Engineering an antibody against a DUF6894 family protein

The target is a DUF6894 family protein from Devosia, possibly a single domain of it. Its binding site is a stretch of strands and adjoining loops, where hydrophobic side chains lie among charged and polar ones.

Target sequence: MSVFYFDVVQNGDLEIDHVGIECRNIEHAQAEAQRAAMEMAMELGASELVLKIVVADQNYRQVLWLTIMIASGEIQPLAETRH

Starting antibody Fv: VH: QVQLQQSDAELVKPGASVKISCKASGYTDPRDYMHWVKQKPEQGLEWIGYIDPHEGITKYNEKFKGKATLTADKSSSTAYMQLNSLTSEDSAVYFCKMVVGHYWGQGTTLTVSS VL: DIVMTQSQKFMSTSLGNRVSVTCKASQNVGNRLAWFQQKPGQSPKTLIYSASNRASGVPDRFTGSGSGTDFTLTINNVQSEDLAEYFCQQALELPVTFGGGTKLEIK

A model of the two together, with the target as the first chain:
Amino acid sequence: MSVFYFDVVQNGDLEIDHVGIECRNIEHAQAEAQRAAMEMAMELGASELVLKIVVADQNYRQVLWLTIMIASGEIQPLAETRH
Amino acid sequence: QVQLQQSDAELVKPGASVKISCKASGYTDPRDYMHWVKQKPEQGLEWIGYIDPHEGITKYNEKFKGKATLTADKSSSTAYMQLNSLTSEDSAVYFCKMVVGHYWGQGTTLTVSS
Amino acid sequence: DIVMTQSQKFMSTSLGNRVSVTCKASQNVGNRLAWFQQKPGQSPKTLIYSASNRASGVPDRFTGSGSGTDFTLTINNVQSEDLAEYFCQQALELPVTFGGGTKLEIK
Repeated sequence: MSVFYFDVVQNGDLEIDHVGIECRNIEHAQAEAQRAAMEMAMELGASELVLKIVVADQNYRQVLWLTIMIASGEIQPLAETRH
Repeated sequence: QVQLQQSDAELVKPGASVKISCKASGYTDPRDYMHWVKQKPEQGLEWIGYIDPHEGITKYNEKFKGKATLTADKSSSTAYMQLNSLTSEDSAVYFCKMVVGHYWGQGTTLTVSS
Repeated sequence: DIVMTQSQKFMSTSLGNRVSVTCKASQNVGNRLAWFQQKPGQSPKTLIYSASNRASGVPDRFTGSGSGTDFTLTINNVQSEDLAEYFCQQALELPVTFGGGTKLEIK
């Protein structure tokens, strides 16, 4: 078990994690980063989003990162095709 | 202690293209994103876009799509902004800004003279 | 686009005074608000990020406050080197947008 830190880069802006989370290993830390990114994306409700999470170990050495992107668009109304 | 060194001022004719560089001294942090900002005296600051030099992900202000192209060379720690089809409206000071450590480049003055 | 409004374009003060620069967002930006200082002939310098956190090397007489739509940069014990223009910026939604700036003059 060791502490990992999860810095968040959202739309190219940085938020540093000063608290950290205890994880069993790097694989556990990656799973926590994935869960946190999905939760943050749900809370933001944004139609377009780029989130990058950079994971560091207890010595603040960066060990992995992941990026989640959300994109959406409207499709033109199909009024004539519903006959 | 990071410094952002931008390329020298440019004087160009309408219709030309220019490529402005921004070199970050001494590091390759995966959290780094490079933002580009345009400043005109009467119009304030405008965000052009950003690039993640490690993954190549870019985002542009819709206003600058087609005008600006952001690229990066990770091996030289240098980001680039190319501006195409220049007009007098593109005359401004252009800054690069790095996310890590909150550093700003010194600015590159672009003058488009007809 | 989120419009960032700094209603005071110019402010004047004396050494040692306290001044407050205000910034209003057209919609809720949470704490995704930064303040920049730009001295004449220089590039901007980051003062405050995340509404209230001082960037490294910024004197503690600069403080940021507010959240949501109303934000304030407070400069206590104003010094002669504080002659500058101050900008706010939101980064919650793209495009990133800046306030129009507030020029501070020191008598």

The prefixes H: and L: mark the antibody's heavy and light chains, each numbered sequentially, and target residues carry no prefix. Every structure and binding verdict here comes from computation, not measurement. Each candidate is compared with the template, the best design so far.

The first candidate replaces P with G at position H:30, in CDR-H1, and I'd call it a predicted loser for binding the target. The proline rests against V54, Q62 and W65 and makes a backbone hydrogen bond to K52. With glycine, the complex cannot be placed reliably. Losing the ring probably both removes packing surface and loosens the loop.

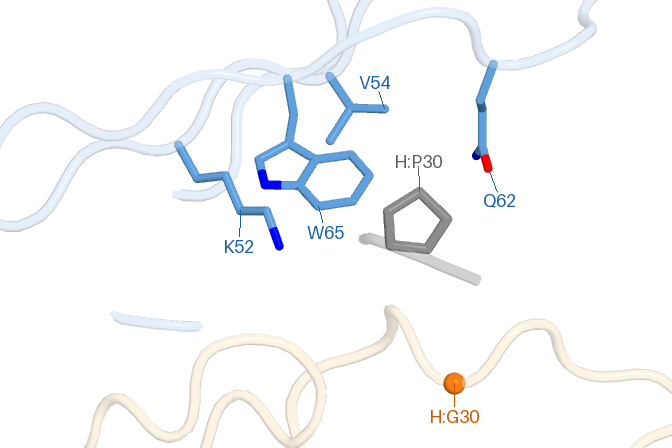
P to G at H:30, overlaid on the template's pose near K52, V54, Q62 and W65, with the old side chain gray, the new orange and target residues blue. Only one of the repeated predictions is pictured each time, with dashes for its possible hydrogen bonds; the text counts only contacts that most of the models share.

If H to N at position H:35 and K to R at position H:59 go ahead, the template is predicted to remain the better binder. H:H35 hydrogen-bonds to the backbone of G12, while H:K59 forms a salt bridge with E48 and lies against V50. Both replacements keep related chemistry but alter reach and shape. No dependable pose emerges, and either could be responsible.

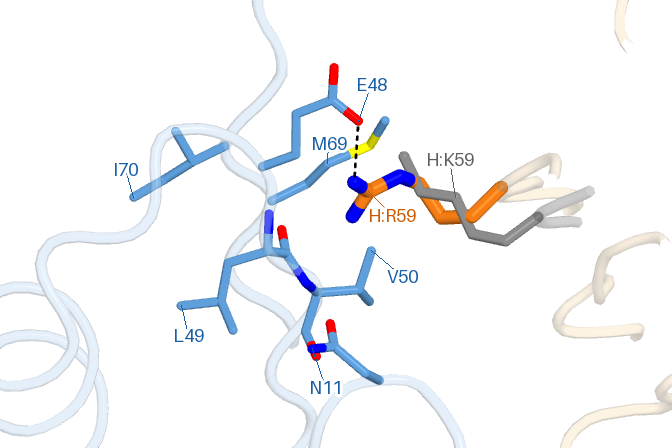
K to R at H:59, with N11, E48, V50 and M69.

Should E to Y at position H:55 be adopted, the target is expected to be held more weakly. This CDR-H2 glutamate hydrogen-bonds to W65 and T67. The tyrosine candidate has no trustworthy pose, but a bulky neutral ring seems a poor substitute for a carboxylate between these polar groups.

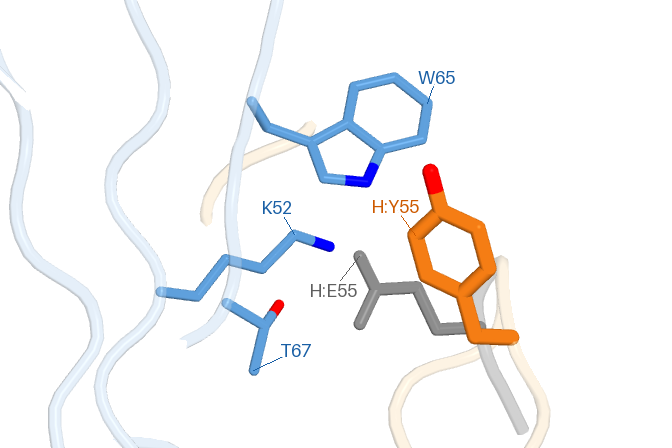
E to Y at H:55, overlaid on the template's pose near K52, W65 and T67.

D to H at position H:52 may render the binder less potent than the template, by prediction. The aspartate forms a salt bridge with the target's K52. Histidine is larger and offers no negative charge, which may be why the binding mode becomes uncertain.

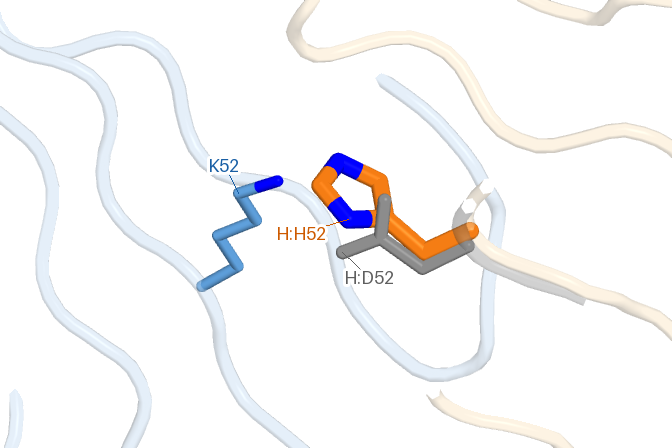
D to H at H:52, overlaid on the template's pose beside K52.

Next come D to Q at position H:52 and E to T at position H:55, a pair I'd call a computed loser. The template's links to K52, W65 and T67 depend on these acids, and the candidate finds no convincing pose. Polarity without charge may be insufficient here, though the replacements cannot be judged separately.

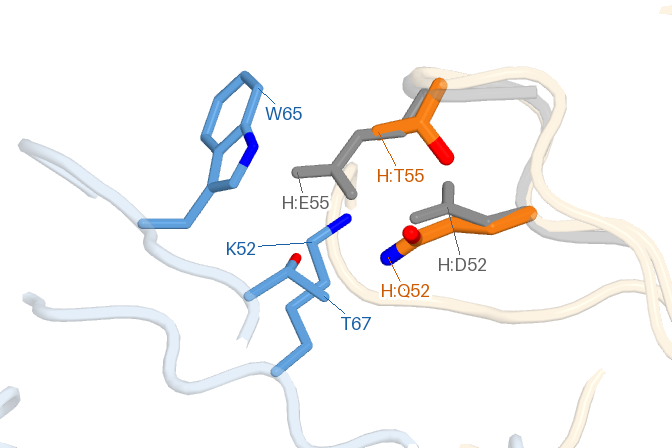
D to Q at H:52 and E to T at H:55, overlaid on the template's pose near K52, W65 and T67.

If R to H at position L:32 goes ahead, the template is predicted to be outperformed by a wide margin. The CDR-L1 arginine forms a salt bridge with E15, whereas histidine only grazes Q10 and D13. Elsewhere, W65 loses its contact with H:P30 and its hydrogen bond to H:E55. These changes do not explain the gain, although a compact side chain might let the antibody settle more comfortably. This candidate becomes the template.

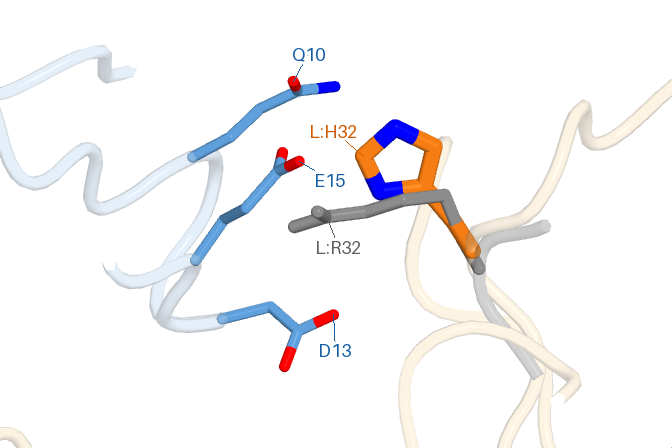
R to H at L:32, with Q10, D13 and E15.

Should V to Q at position H:99 be adopted, the modelled hold on the target is much weaker. This CDR-H3 valine sits against L14. Glutamine merely brushes G12 and D13, and neighboring H:V100 takes up the L14 contact. A polar amide apparently suits this hydrophobic spot poorly, even with a neighbor filling in.

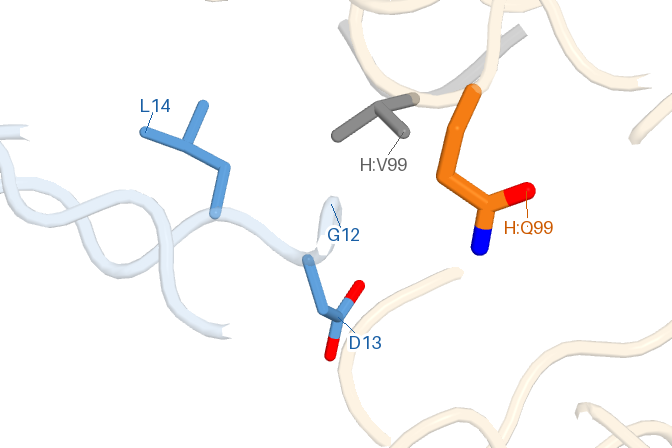
V to Q at H:99, with G12, D13 and L14.

V to I at position H:99 may leave the binder about as potent as the template in the prediction. Isoleucine keeps the L14 contact and also reaches V9. The site seems to accept another branched hydrophobic residue without rewarding the extra carbon, so valine stays.

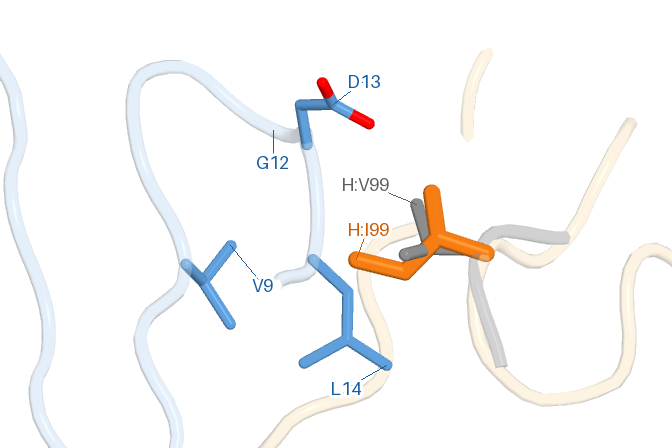
V to I at H:99, with V9, G12, D13 and L14.

I'd call R to Q at position H:31 a heavy predicted loser. This CDR-H1 arginine does double duty, forming a salt bridge with D7 while lying against L14 and V54. Glutamine is shorter and uncharged, and the model cannot settle on a pose. Charge and reach probably both matter.

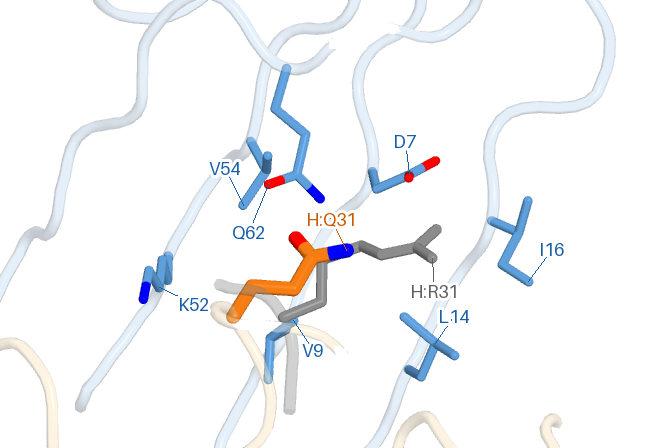
R to Q at H:31, with D7, V9, L14 and V54.

If D to R at position H:52 and I to V at position H:57 go ahead, the template is expected to be by far the better binder. The first puts a positive charge where an acid pairs with K52, and the second shortens a side chain touching V50 and M69. No reliable pose results. Repulsion is a plausible cause, but the valine may contribute.

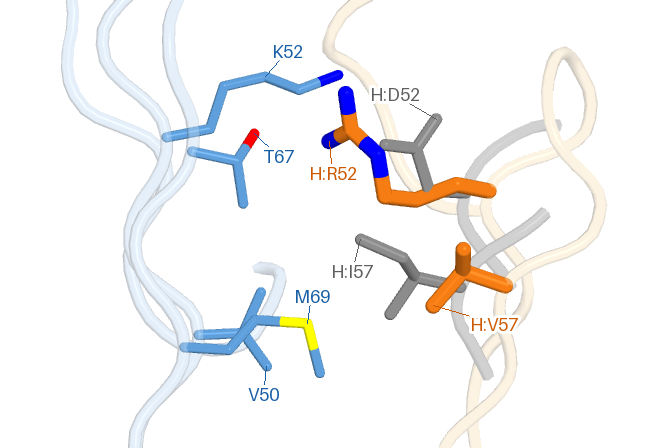
D to R at H:52 and I to V at H:57, overlaid on the template's pose near V50, K52, T67 and M69.

Should R to L at position H:31 and E to D at position H:55 be adopted, the target is predicted to be held far more weakly. Leucine cannot pair with D7 as arginine does. In the current template, H:E55 forms a salt bridge with K52, touches W65 and hydrogen-bonds to T67, a span that aspartate may be too short to cover. The pose is unresolved, and so is each replacement's share of the loss.

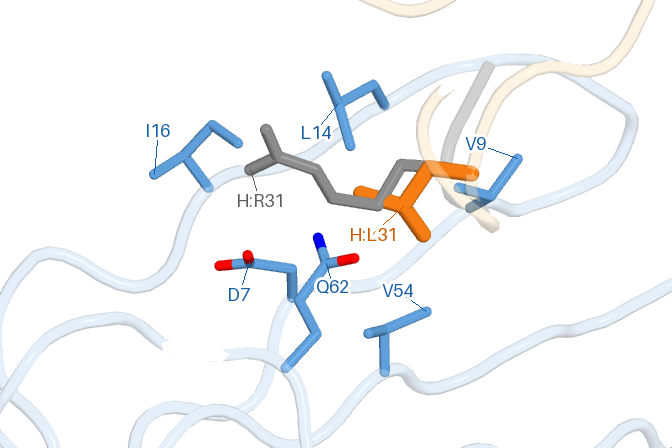
R to L at H:31, with D7, V9, L14 and V54.

E to F at position H:55 may render the binder much less potent, according to the model. Phenylalanine still meets W65 but gives up the salt bridge to K52 and the hydrogen bond to T67. As the tyrosine result also suggests, an aromatic ring seems unable to make up for the carboxylate.

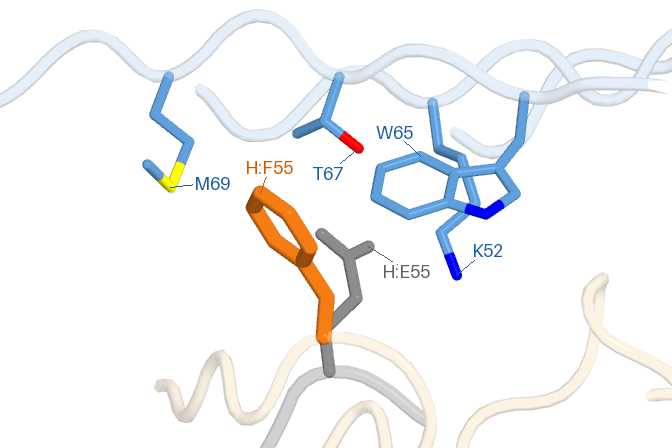
E to F at H:55, with K52, W65, T67 and M69.

I'd call H to S at position H:35 a predicted loser by a large margin. Histidine fits against G12 and bonds to its backbone, while the serine candidate cannot be positioned with confidence. Glycine leaves its backbone accessible, but serine, like the earlier asparagine, may be too short to exploit it.

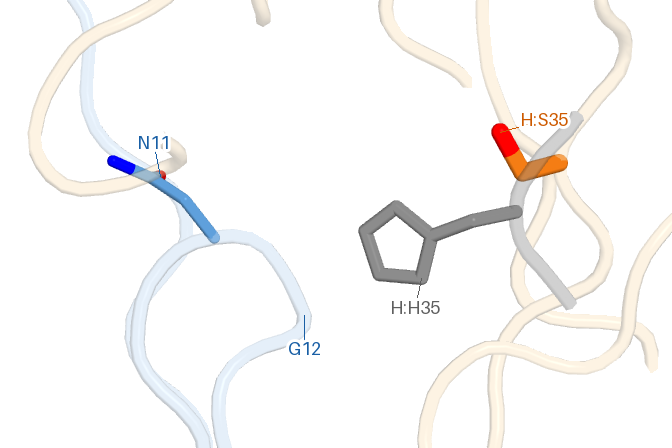
H to S at H:35, with N11 and G12.

If E to I at position H:55 and H to K at position L:32 go ahead, the template remains the better binder in the computation. Isoleucine retains the W65 contact but loses those to K52 and T67. Lysine trades histidine's faint contacts with Q10 and D13 for a salt bridge to E15. Regaining that bridge is not enough to make the pair competitive.

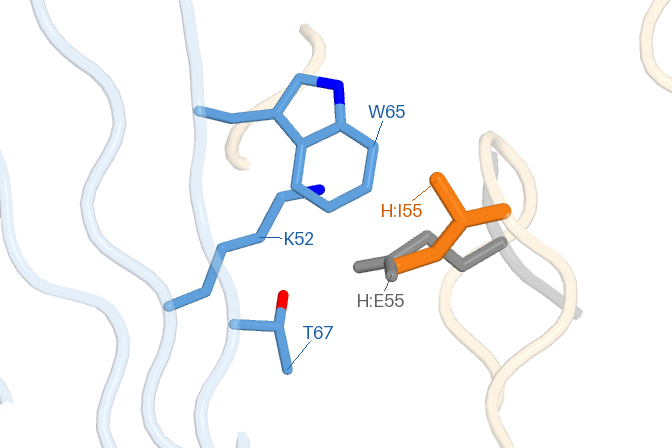
E to I at H:55, with K52, W65 and T67.

Should Y to F at position H:33 and V to N at position L:96 be adopted, the target is expected to be held more tightly. Phenylalanine keeps tyrosine's contacts with V9 and G12 and adds K52. Neither residue at L:96, in CDR-L3, touches the target consistently. Dropping the hydroxyl may let the ring sit better, but an indirect effect of the asparagine is also possible. Both replacements enter the template.

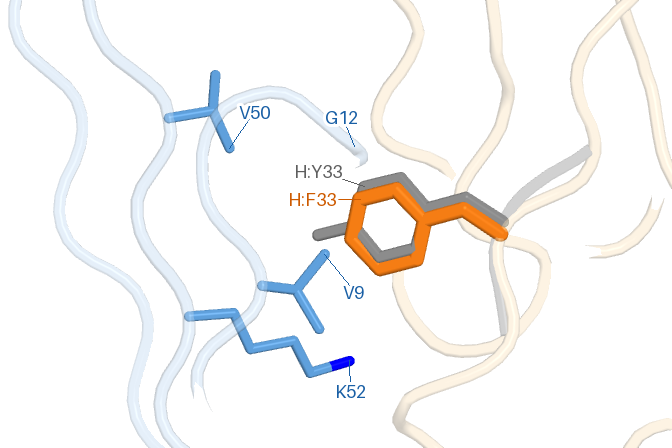
Y to F at H:33, with V9, G12, V50 and K52.

H to A at position H:54, together with A to S at position L:91, may leave predicted potency roughly unchanged. The heavy chain gives up histidine's contact with W65, and the alanine only skims K52. In the light chain, serine keeps the contact with D13 and adds a hydrogen bond to it. The effects may cancel, or both may be small. The template is retained.

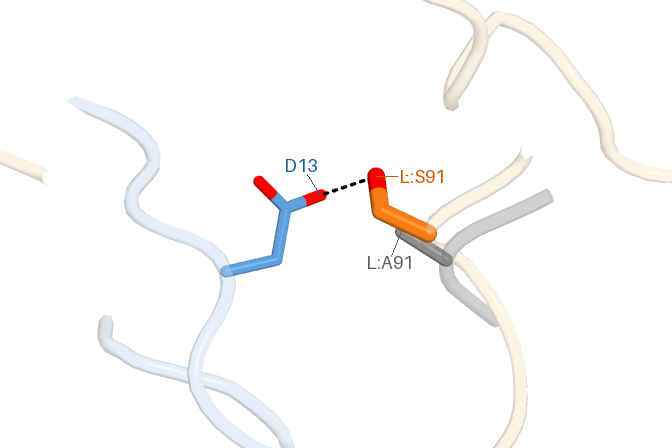
A to S at L:91, beside D13.

The pairing of R to H at position H:31 with E to Y at position L:93 is one I'd call a heavy loser in the model. Histidine keeps V54, hydrogen-bonds to K52 and touches W65, but abandons D7 and L14. Tyrosine loses glutamate's marginal contact with N11, and H:K59 gains packing against E48. The missing D7 salt bridge is a likely cause, though this pair does not isolate it.

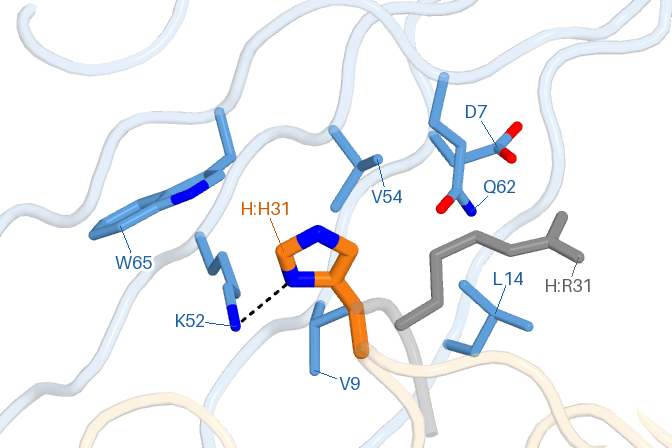
R to H at H:31, with D7, L14, K52, V54 and W65.

If R to G at position H:31 and L to F at position L:94 go ahead, the template is predicted to be much the better binder. Glycine removes the side chain that engages D7, L14 and V54, while phenylalanine adds bulk where leucine meets N11. No credible pose is found. The result agrees with the other losses of this arginine, although the phenylalanine may share the blame.

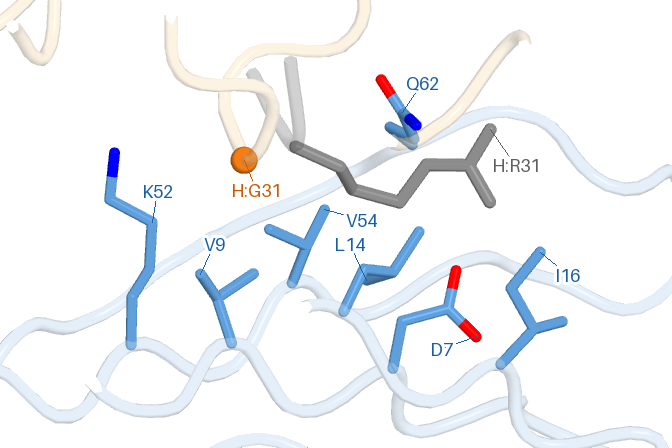
R to G at H:31, with D7, V9, L14 and V54.

The best design overall carries R to H at L:32, Y to F at H:33 and V to N at L:96. It is predicted to bind far better than the starting antibody, with moderate confidence in the modelled interface.

Final sequence: VH: QVQLQQSDAELVKPGASVKISCKASGYTDPRDFMHWVKQKPEQGLEWIGYIDPHEGITKYNEKFKGKATLTADKSSSTAYMQLNSLTSEDSAVYFCKMVVGHYWGQGTTLTVSS VL: DIVMTQSQKFMSTSLGNRVSVTCKASQNVGNHLAWFQQKPGQSPKTLIYSASNRASGVPDRFTGSGSGTDFTLTINNVQSEDLAEYFCQQALELPNTFGGGTKLEIK

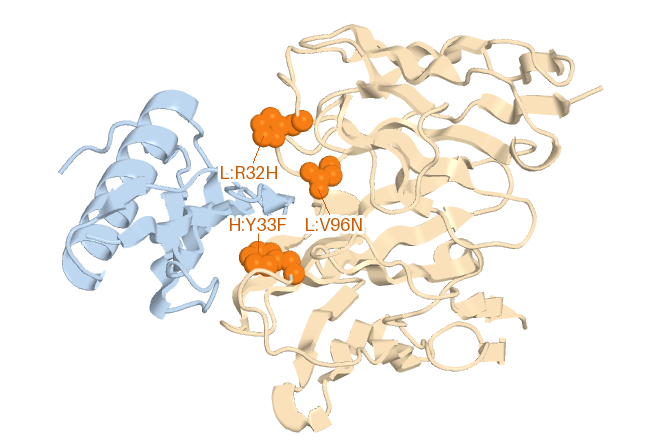
The final complex, with the target pale blue, the binder pale orange and side chains that differ from the start as orange spheres.

For this target, the predictions favor complementary charges on the heavy chain: arginine at H:31 for D7, and aspartate at H:52 and glutamate at H:55 around K52, with the latter also reaching T67. They favor proline at H:30 against V54 and Q62, histidine at H:35 for the G12 backbone, and valine or isoleucine at H:99 against L14. On the light chain, compact histidine at L:32 is preferred to arginine, despite the lost E15 salt bridge. Phenylalanine at H:33 is supported only in combination with asparagine at L:96.

The changes to avoid, on these predictions, are those that remove the heavy-chain charges facing D7 and K52, put an aromatic ring at H:55, shorten H:35, loosen the loop at H:30 or place a polar amide at H:99.